# Designing a nanobody against a LuxR-related regulator

The target is a LuxR C-terminal-related transcriptional regulator from Actinomycetes, or possibly one domain of it.

Target sequence: MSTNSRTASLDAPALSPRERQIMIEWILSDRKSDVCGKLHIAPGTMNSHLSRIREKYDRVGRPAPTKAALLARALQDGYLDLHQL

Starting nanobody, numbered sequentially along its chain: QVKLEESGGGLVQAGGSLRLSCAASGRTDSIFFMGWFRQTPGKERELVAAILMEDDTIHYADSVKGRFTISRDNAKSTVYLQMNSLKPEDTAVYYCAALLYSSPQLYWGPGTQVTVSS

Predicted structure:
């Protein structure tokens, strides 16, 4: 019997690879327009992806309504290493 | 749940030093990340320094490398930010943050003002 399982796993959001990319790029950028330019997407497309990311986090009970909250989630979920900041 | 309390902020001359403390209480054995963010008016909070509890991996923002040192006291669940060679641009509200693997809650302290006069 293992005695070393000390934490429950947090429910992971079902982010697509593109959603994860947009989340990370938004966390690393000062402005949404910079992300749009880098990824060659329209502002409406970016806003739709961010809304979907937040919805997926809400669905697993881990809200991420702000950029700081998204950063915390990315670190918690291993999508972003500290050195990338 | 976890509660964070910052202390050590204040007014200091440029070139001076301050030491910030962040005391964590509650379910502190589940914390995997503790770090310092700072915020100036009109800007979003930015990460200043952080430490991972599992292996003591440390990160510093480029603007503070060589001047600031993050450390922790294992016995007290307390994290420190030693701020040396302070500059006016370091003026901000400094927030402590903690993350847990096992909790969806994001934990922030109430913040402590640091003001560096020239």
């Amino acid at each position: 019997m293992s005695t070393n399982s000390r934490t429950a796993s947090l429910d992971a959001p079902a982010l697509s690879p593109r959603e994860r990319q947009i989340m990370i790029e938004w966390i690393l950028s000062d402005r949404k327009s910079d992300v749009c330019g880098k990824l060659h997407i329209a502002p409406g497309t970016m806003n739709s992806h961010l809304s979907r990311i937040r919805e997926k986090y809400d669905r697993v009970g881990r809200p991420a309504p702000t950029k700081a909250a998204l950063l915390a989630r990315a670190l918690q979920d291993g999508y972003l290493d500290l050195h990338q900041l | 749940q976890v509660k964070l309390e910052e202390s050590g902020g204040g007014l200091v001359q440029a070139g001076g030093s301050l030491r910030l403390s962040c005391a964590a209480s509650g379910r502190t054995d589940s914390i995997f990340f503790m770090g310092w963010f700072r915020q100036t008016p009109g800007k979003e909070r930015e990460l200043v320094a952080a430490i991972l509890m599992e292996d003591d991996t440390i990160h510093y923002a480029d603007s503070v490398k060589g001047r600031f040192t993050i450390s922790r006291d294992n016995a007290k669940s307390t994290v420190y930010l030693q701020m040396n060679s302070l500059k006016p641009e370091d003026t901000a509200v400094y927030y402590c943050a903690a993350l847990l693997y096992s909790s969806p809650q994001l934990y922030w302290g109430p913040g402590t003002q640091v003001t560096v006069s020239s």

All structures here are computer models, and all effects on binding are predicted from them rather than measured.

## CDR3 and the edge of CDR2

Candidate 1 makes Pro104→Ser in the binder's CDR3. The proline rests against target Arg62, and its backbone hydrogen-bonds to Arg73. Is predicted binding better afterwards, or not?

Result: Not. It is worse, and the starting design remains the running best. The model cannot place this variant reliably. Proline restricts the backbone, so it may hold the loop in a shape that serine lets go.

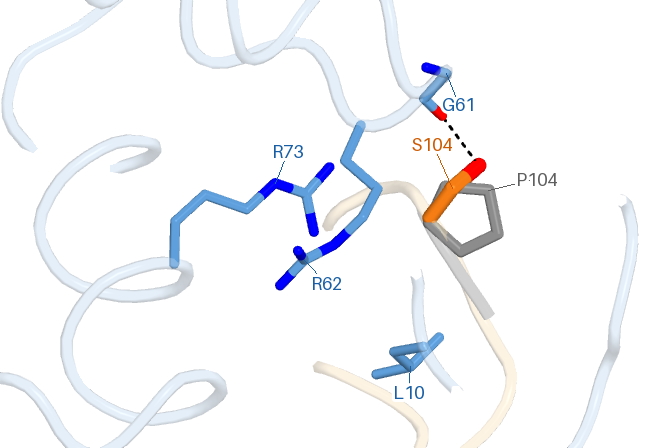
Pro104→Ser near target Leu10, Gly61, Arg62 and Arg73, with the old side chain gray, the new one orange and the target's residues blue. Only one of the repeated predictions is pictured each time, with dashes for its possible hydrogen bonds; the text follows the consensus of the predictions, so the two can differ.

Candidate 2 makes Tyr101→Phe in CDR3, where the tyrosine only grazes target Ala8 and Leu10. What would you expect this to do to binding, if anything?

Result: Probably nothing. The prediction is about the same, and the running best stays. Phenylalanine still brushes Leu10, suggesting that the lost hydroxyl contributes little.

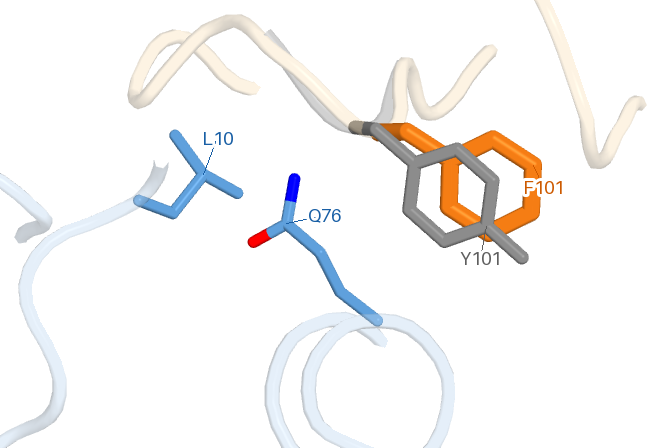
Tyr101→Phe with target Leu10 and Gln76.

Candidate 3 makes Ile58→Thr at a CDR2 position with no lasting target contact. Is this variant predicted to bind worse than the running best?

Result: No, it is better, and it becomes the running best. Threonine makes no steady contact either, so the contacts do not explain the gain.

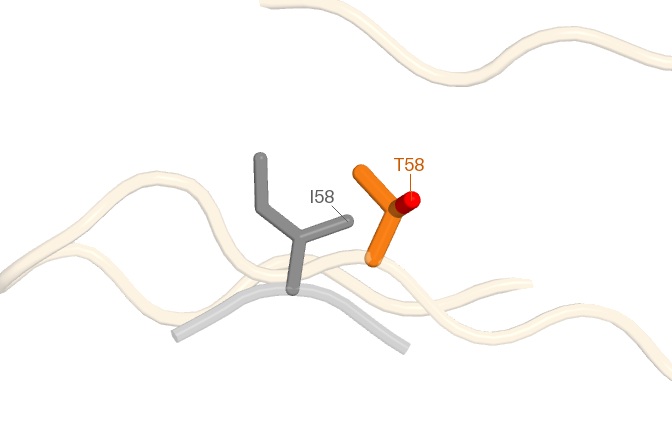
Ile58→Thr, with no target residue close enough to draw.

## The loops along the target's Lys67 to Gln76 helix

Candidate 4 combines Phe32→Ser in CDR1 with Tyr101→Trp. In the running best, Phe32 lies against target Gln76 and Tyr101 against Arg6. Does the pair help or harm predicted binding?

Result: It harms, and is dropped. No dependable bound arrangement emerges. Serine removes a ring from beside the helix while tryptophan adds bulk to CDR3, and either could be responsible.

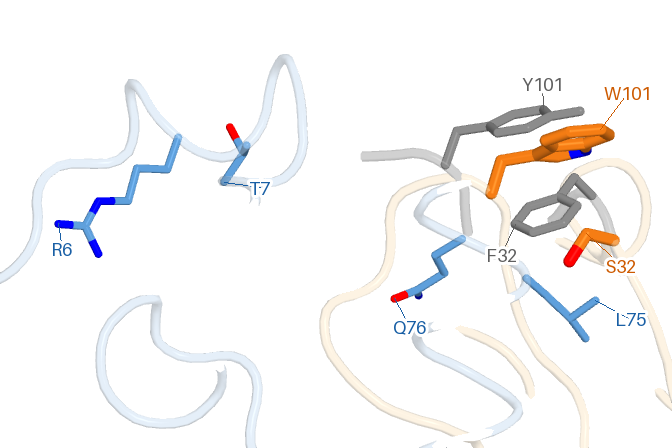
Tyr101→Trp and Phe32→Ser with target Arg6, Thr7, Leu75 and Gln76.

Candidate 5 makes Leu106→Tyr in CDR3. The leucine packs against target Ala69, Ala72 and Arg73. What is this likely to do to binding?

Result: Likely diminish it greatly, so the running best stands. The model finds no convincing way to dock the variant. With the rest of the loop as it is, the larger ring may be hard to seat against the helix.

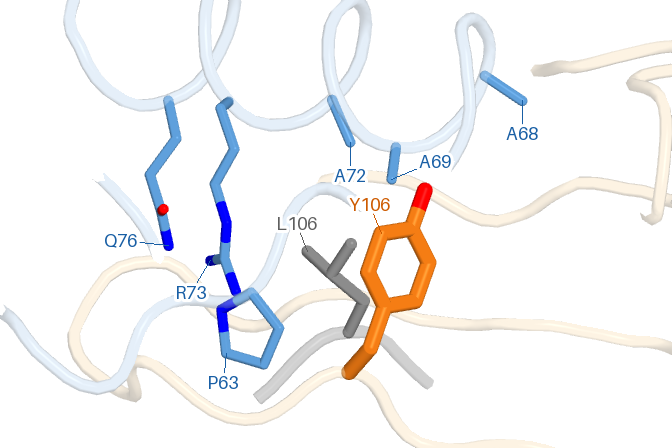
Leu106→Tyr with target Pro63, Ala68, Ala69, Ala72, Arg73 and Gln76.

Candidate 6 pairs His59→Phe in CDR2 with Leu106→Val. His59 touches target Leu82 and Leu85, and Leu106 covers Ala69, Ala72 and Arg73. What is the expected outcome relative to the running best?

Result: Binding is likely impaired, and neither substitution is kept. Phe59 retains the histidine's partners and binder Phe32 picks up Leu75, but Val106 reaches only Ala72. Reduced coverage of the helix is a plausible cause, though not an isolated one.

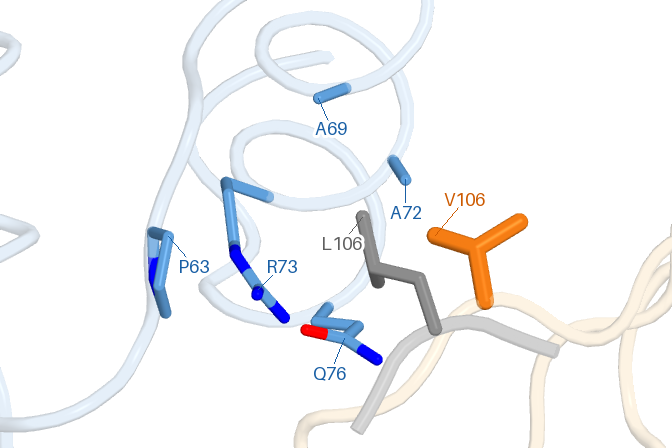
Leu106→Val with target Pro63, Ala69, Ala72, Arg73 and Gln76.

Candidate 7 joins Gln105→Asp to Leu106→Tyr. Gln105 barely reaches target Gln76, while its neighbour Leu106 lies on Ala69, Ala72 and Arg73. Is modelled binding better with both, or not?

Result: Better, yes, and both are carried forward. Asp105 forms a salt bridge with target Arg73. Tyr106 packs on Ala68 and Ala72 and hydrogen-bonds to their backbone, which the small alanine side chains leave accessible. Elsewhere, binder Glu44 gains Thr66, while Phe37 and Leu47 lose Leu71.

Since Tyr106 alone fared badly on the same background, Asp105 makes the difference here, perhaps by anchoring the loop so that the ring can settle. Aspartate is not tested without the tyrosine.

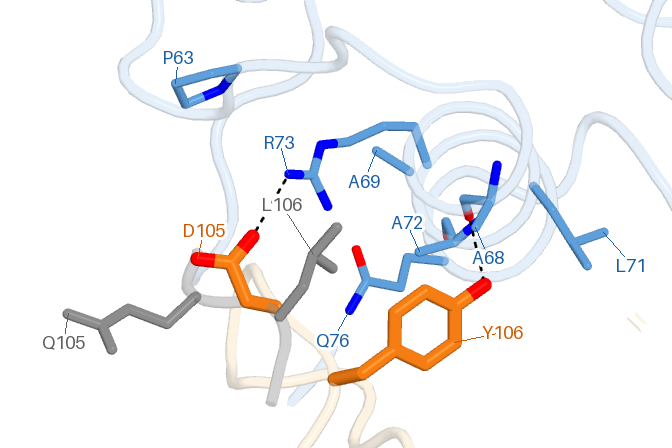
Leu106→Tyr and Gln105→Asp with target Pro63, Ala68, Ala69, Leu71, Ala72, Arg73 and Gln76.

Candidate 8 makes Phe32→Tyr and His59→Arg. Phe32 now contacts target Leu75 and Gln76, and His59 sits on Leu82 and Leu85. What would you expect to happen to the strength of binding?

Result: It probably weakens a great deal, and the pair is discarded. The modelled complex is too uncertain to show new contacts. Both substitutions bring extra polarity or charge to leucine surfaces, which may suit neither site.

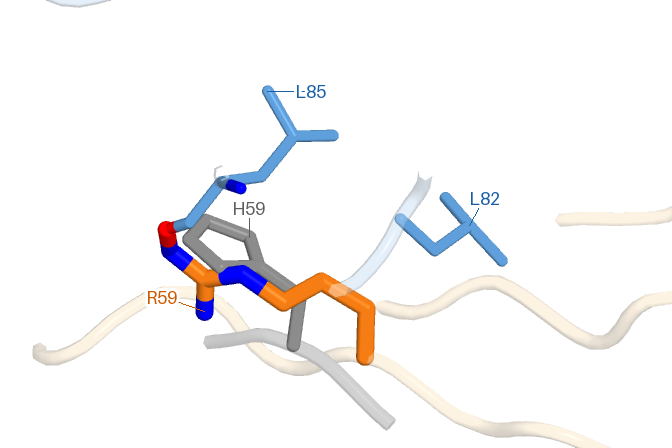
His59→Arg with target Leu82 and Leu85.

Candidate 9 makes Leu99→Val and Tyr106→Ser in CDR3. Leu99 packs against target Ala72 and Gln76, and Tyr106 both covers and hydrogen-bonds to Ala68 and Ala72. Is this variant predicted to bind worse than the running best?

Result: Yes, far worse, so it is set aside. It has no reliable position on the target. Both side chains shrink, probably uncovering the surface around Ala72. Serine has a hydroxyl, but lacks tyrosine's reach.

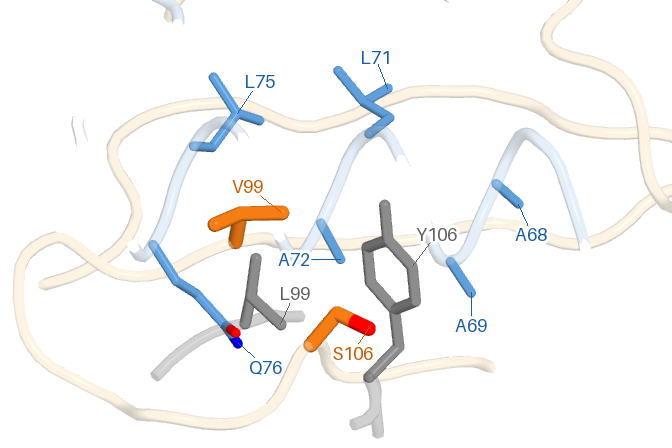
Tyr106→Ser and Leu99→Val with target Ala68, Ala69, Leu71, Ala72, Leu75 and Gln76.

## CDR2 at the leucine patch, and the adjoining CDR3

Candidate 10 makes Ala50→Met and Asp55→Gln in CDR2. Ala50 scarcely touches target Leu82, and Asp55 has no steady partner. Do these help or harm predicted binding?

Result: They help, giving a new running best. Met50 reaches Leu71 and Leu82, and binder Phe33 and Leu47 also come onto Leu71. Target Gln76 loses its contacts with Phe32, Leu99 and Leu100 but gains a hydrogen bond to the backbone of Pro104.

A flexible, nonpolar methionine plausibly fills the space between the leucines. Gln55 makes no steady contact, although removing a charge could also contribute.

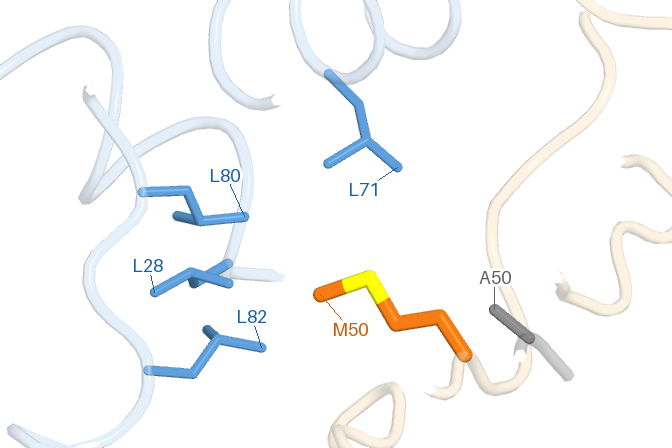
Ala50→Met with target Leu28, Leu71, Leu80 and Leu82.

Candidate 11 makes Pro104→Asn. The proline's backbone now hydrogen-bonds to target Arg73 and Gln76. What is this likely to do to binding?

Result: Likely diminish it sharply, so proline stays. As with serine here, the model cannot settle on a bound structure. Both results suggest that the loop relies on proline's rigidity to present its backbone to the helix.

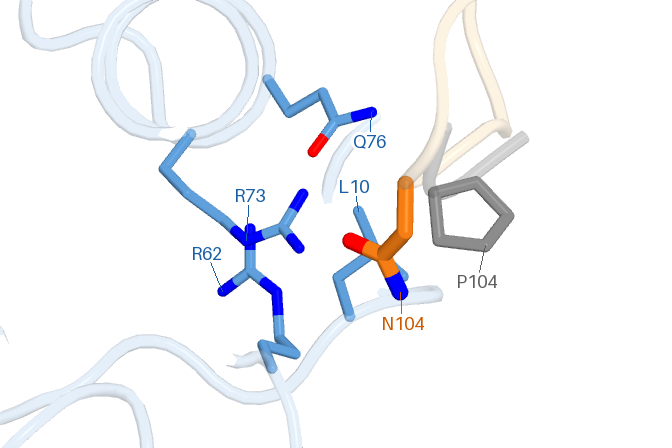
Pro104→Asn laid onto the earlier design's pose, with target Leu10, Arg62, Arg73 and Gln76.

Candidate 12 combines Leu52→Phe in CDR2 with Tyr106→Phe. Leu52 rests on target Leu82, and Tyr106 has its packing and hydrogen bonds at Ala68 and Ala72. How is binding expected to compare with the running best?

Result: It is likely impaired, and the running best is unchanged. Phe52 spreads over Leu75, Leu82 and Leu85, and Phe106 packs on Ala68, Leu71 and Ala72. However, the tyrosine's hydrogen bonds are gone, and binder Thr57 leaves Leu82. The wider nonpolar contact may not repay those losses.

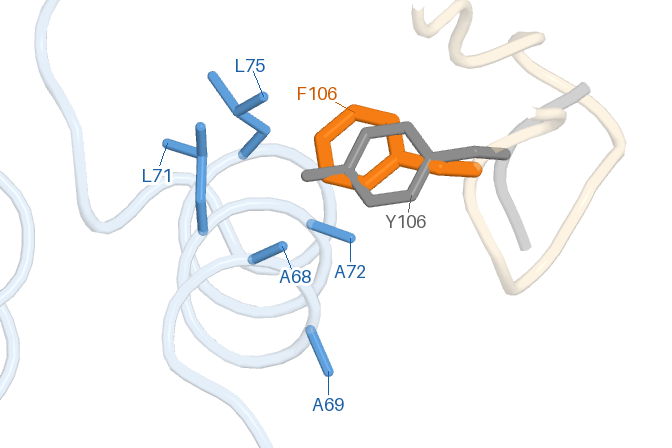
Tyr106→Phe with target Ala68, Ala69, Leu71, Ala72 and Leu75.

Candidate 13 makes Met50→Ala together with Tyr106→Phe. Met50 spans target Leu71 and Leu82, while Tyr106 is hydrogen-bonded and packed against Ala68 and Ala72. Is predicted binding better, or not?

Result: Not. It is worse, and Met50 and Tyr106 remain. Ala50 has no steady contact, binder Phe33 loses Leu71, and Phe106 again packs without hydrogen bonding. Both Phe106 candidates fall behind, which hints that the hydroxyl matters, but each carries a second substitution.

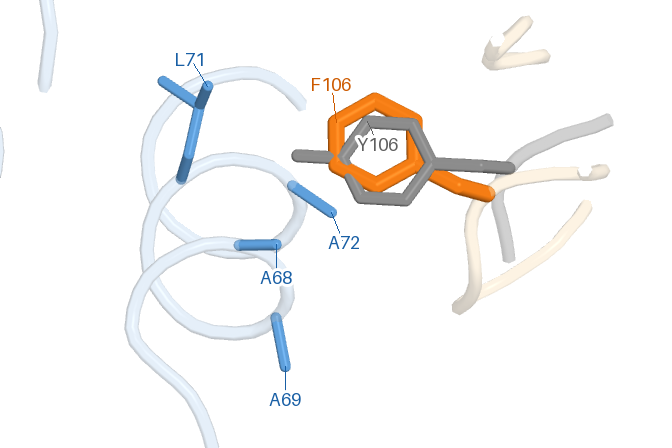
Tyr106→Phe with target Ala68, Ala69, Leu71 and Ala72.

## The CDR3 tip and the side chains around Leu75

Candidate 14 makes Tyr101→Arg and Ser102→Gly at the tip of CDR3. Tyr101 leans on target Arg6, and Ser102 has no consistent contact. What would you expect this to do to binding, if anything?

Result: Probably strengthen it, and this becomes the running best. Neither new residue holds a steady contact, so the interface offers no clear explanation. Glycine might ease the turn of the loop, but its effect cannot be separated from arginine's.

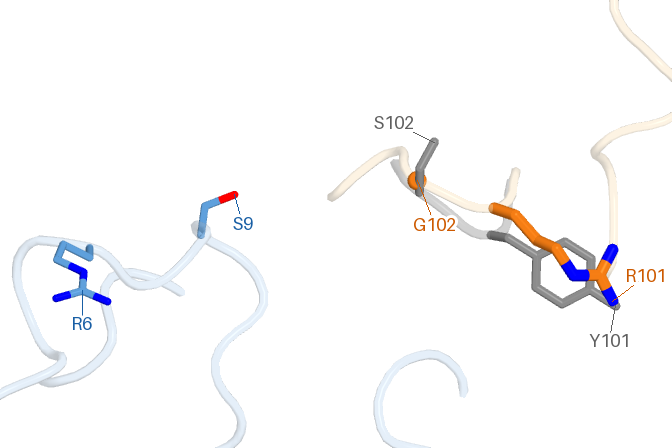
Tyr101→Arg and Ser102→Gly with target Arg6 and Ser9.

Candidate 15 makes Phe32→Tyr and Phe33→Leu in CDR1. Both phenylalanines lie on target Leu75, and Phe33 also meets Leu71. Is this variant predicted to bind worse than the running best?

Result: Yes, much worse, and it goes no further. Tyr32 only skims Leu75 and Gln76, Leu33 only skims Leu75 and Leu82, and binder Leu99 loses Leu75 too. The pair appears to loosen the nonpolar cluster around that leucine.

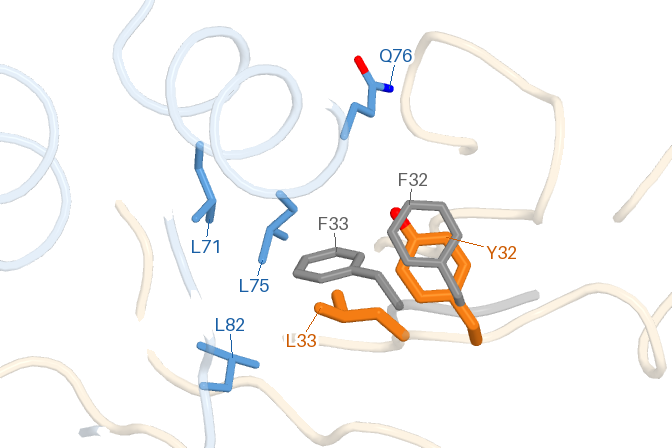
Phe33→Leu and Phe32→Tyr with target Leu71, Leu75, Gln76 and Leu82.

Candidate 16 makes Leu52→His. In the running best, this leucine packs against target Leu75 and Leu82. Does the substitution help or harm modelled binding?

Result: It harms it greatly, so leucine is kept. His52 hardly touches Leu82, binder Met50 loses both Leu71 and Leu82, and Phe33 shifts from Leu71 to Leu82. A polar ring probably fits this oily patch poorly and unsettles its neighbours.

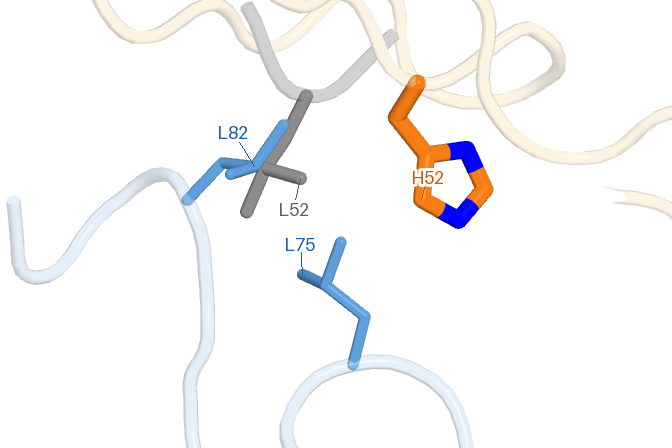
Leu52→His with target Leu75 and Leu82.

Candidate 17 makes Leu99→Gln and Asp105→Gly. Leu99 lies on target Ala72 and Leu75, and Asp105 pairs with Arg73. What is this likely to do to binding?

Result: Likely diminish it severely, and the running best holds. The model yields no trustworthy complex. Glycine cannot form the salt bridge and glutamine puts a polar group on a nonpolar surface, so either or both may be to blame.

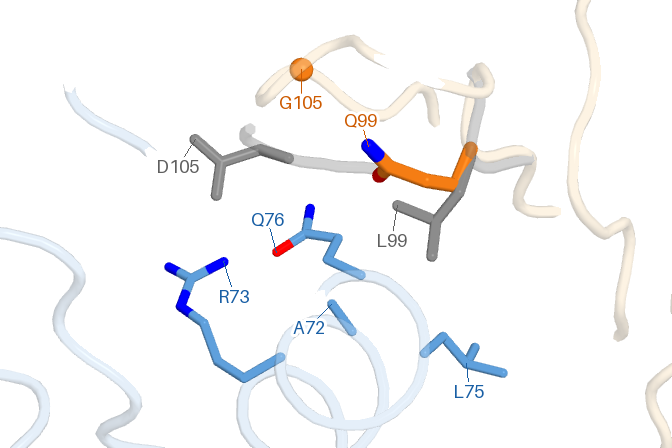
Leu99→Gln and Asp105→Gly laid onto the earlier design's pose, with target Ala72, Arg73, Leu75 and Gln76.

Candidate 18 makes Ser103→Ala in CDR3, where the serine's backbone hydrogen-bonds to target Gln76. What is the expected outcome relative to the running best?

Result: Binding is likely improved, and alanine is kept. The backbone hydrogen bond survives, since it needs no side-chain hydroxyl. The contacts do not reveal why alanine does better.

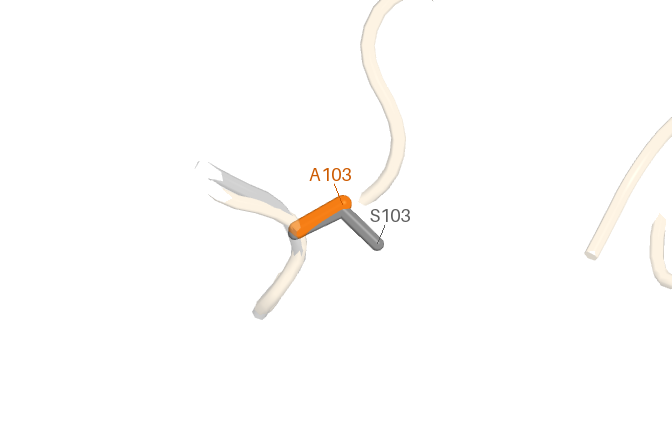
Ser103→Ala, with no target residue close enough to draw.

## The whole interface

Candidate 18 is the best design overall, with a confidently modelled interface and far better predicted binding than the start. It carries Ala50→Met, Asp55→Gln, Ile58→Thr, Tyr101→Arg, Ser102→Gly, Ser103→Ala, Gln105→Asp and Leu106→Tyr.

Final sequence: QVKLEESGGGLVQAGGSLRLSCAASGRTDSIFFMGWFRQTPGKERELVAMILMEQDTTHYADSVKGRFTISRDNAKSTVYLQMNSLKPEDTAVYYCAALLRGAPDYYWGPGTQVTVSS

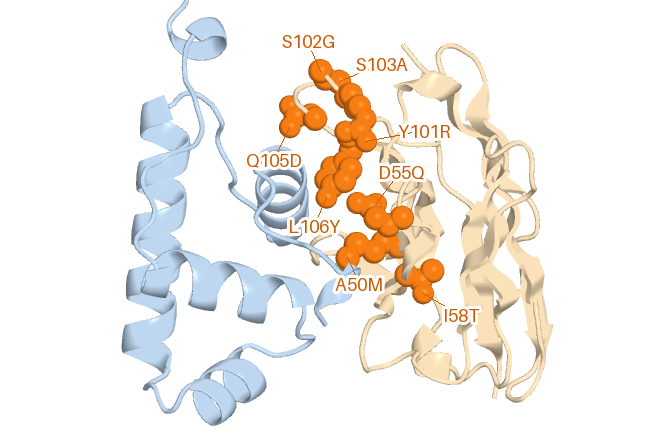
The final complex, with the target pale blue, the binder pale orange and the side chains that differ from the start as orange spheres.

The predictions favor nonpolar cover for target Leu71, Leu75 and Leu82, supplied by binder Phe33, Met50, Leu52 and Leu99, with framework Phe37 and Leu47 alongside and His59 at the edge. Along the helix, they favor Asp105 opposite Arg73 together with Tyr106 against Ala68 and Ala72. They also favor a rigid Pro104, which with Ala103 offers backbone hydrogen bonds to Arg73 and Gln76.

They disfavor replacing Pro104, putting histidine at 52 and introducing Tyr106 without Asp105. On the weaker evidence of paired substitutions, they also disfavor changing the CDR1 phenylalanines, making 99 shorter or polar, and taking the hydroxyl or the bulk from Tyr106. Positions 55, 58, 101 and 102 make no steady target contact in the final design, yet all change in improved candidates, so such positions are worth exploring while the central contacts stay intact.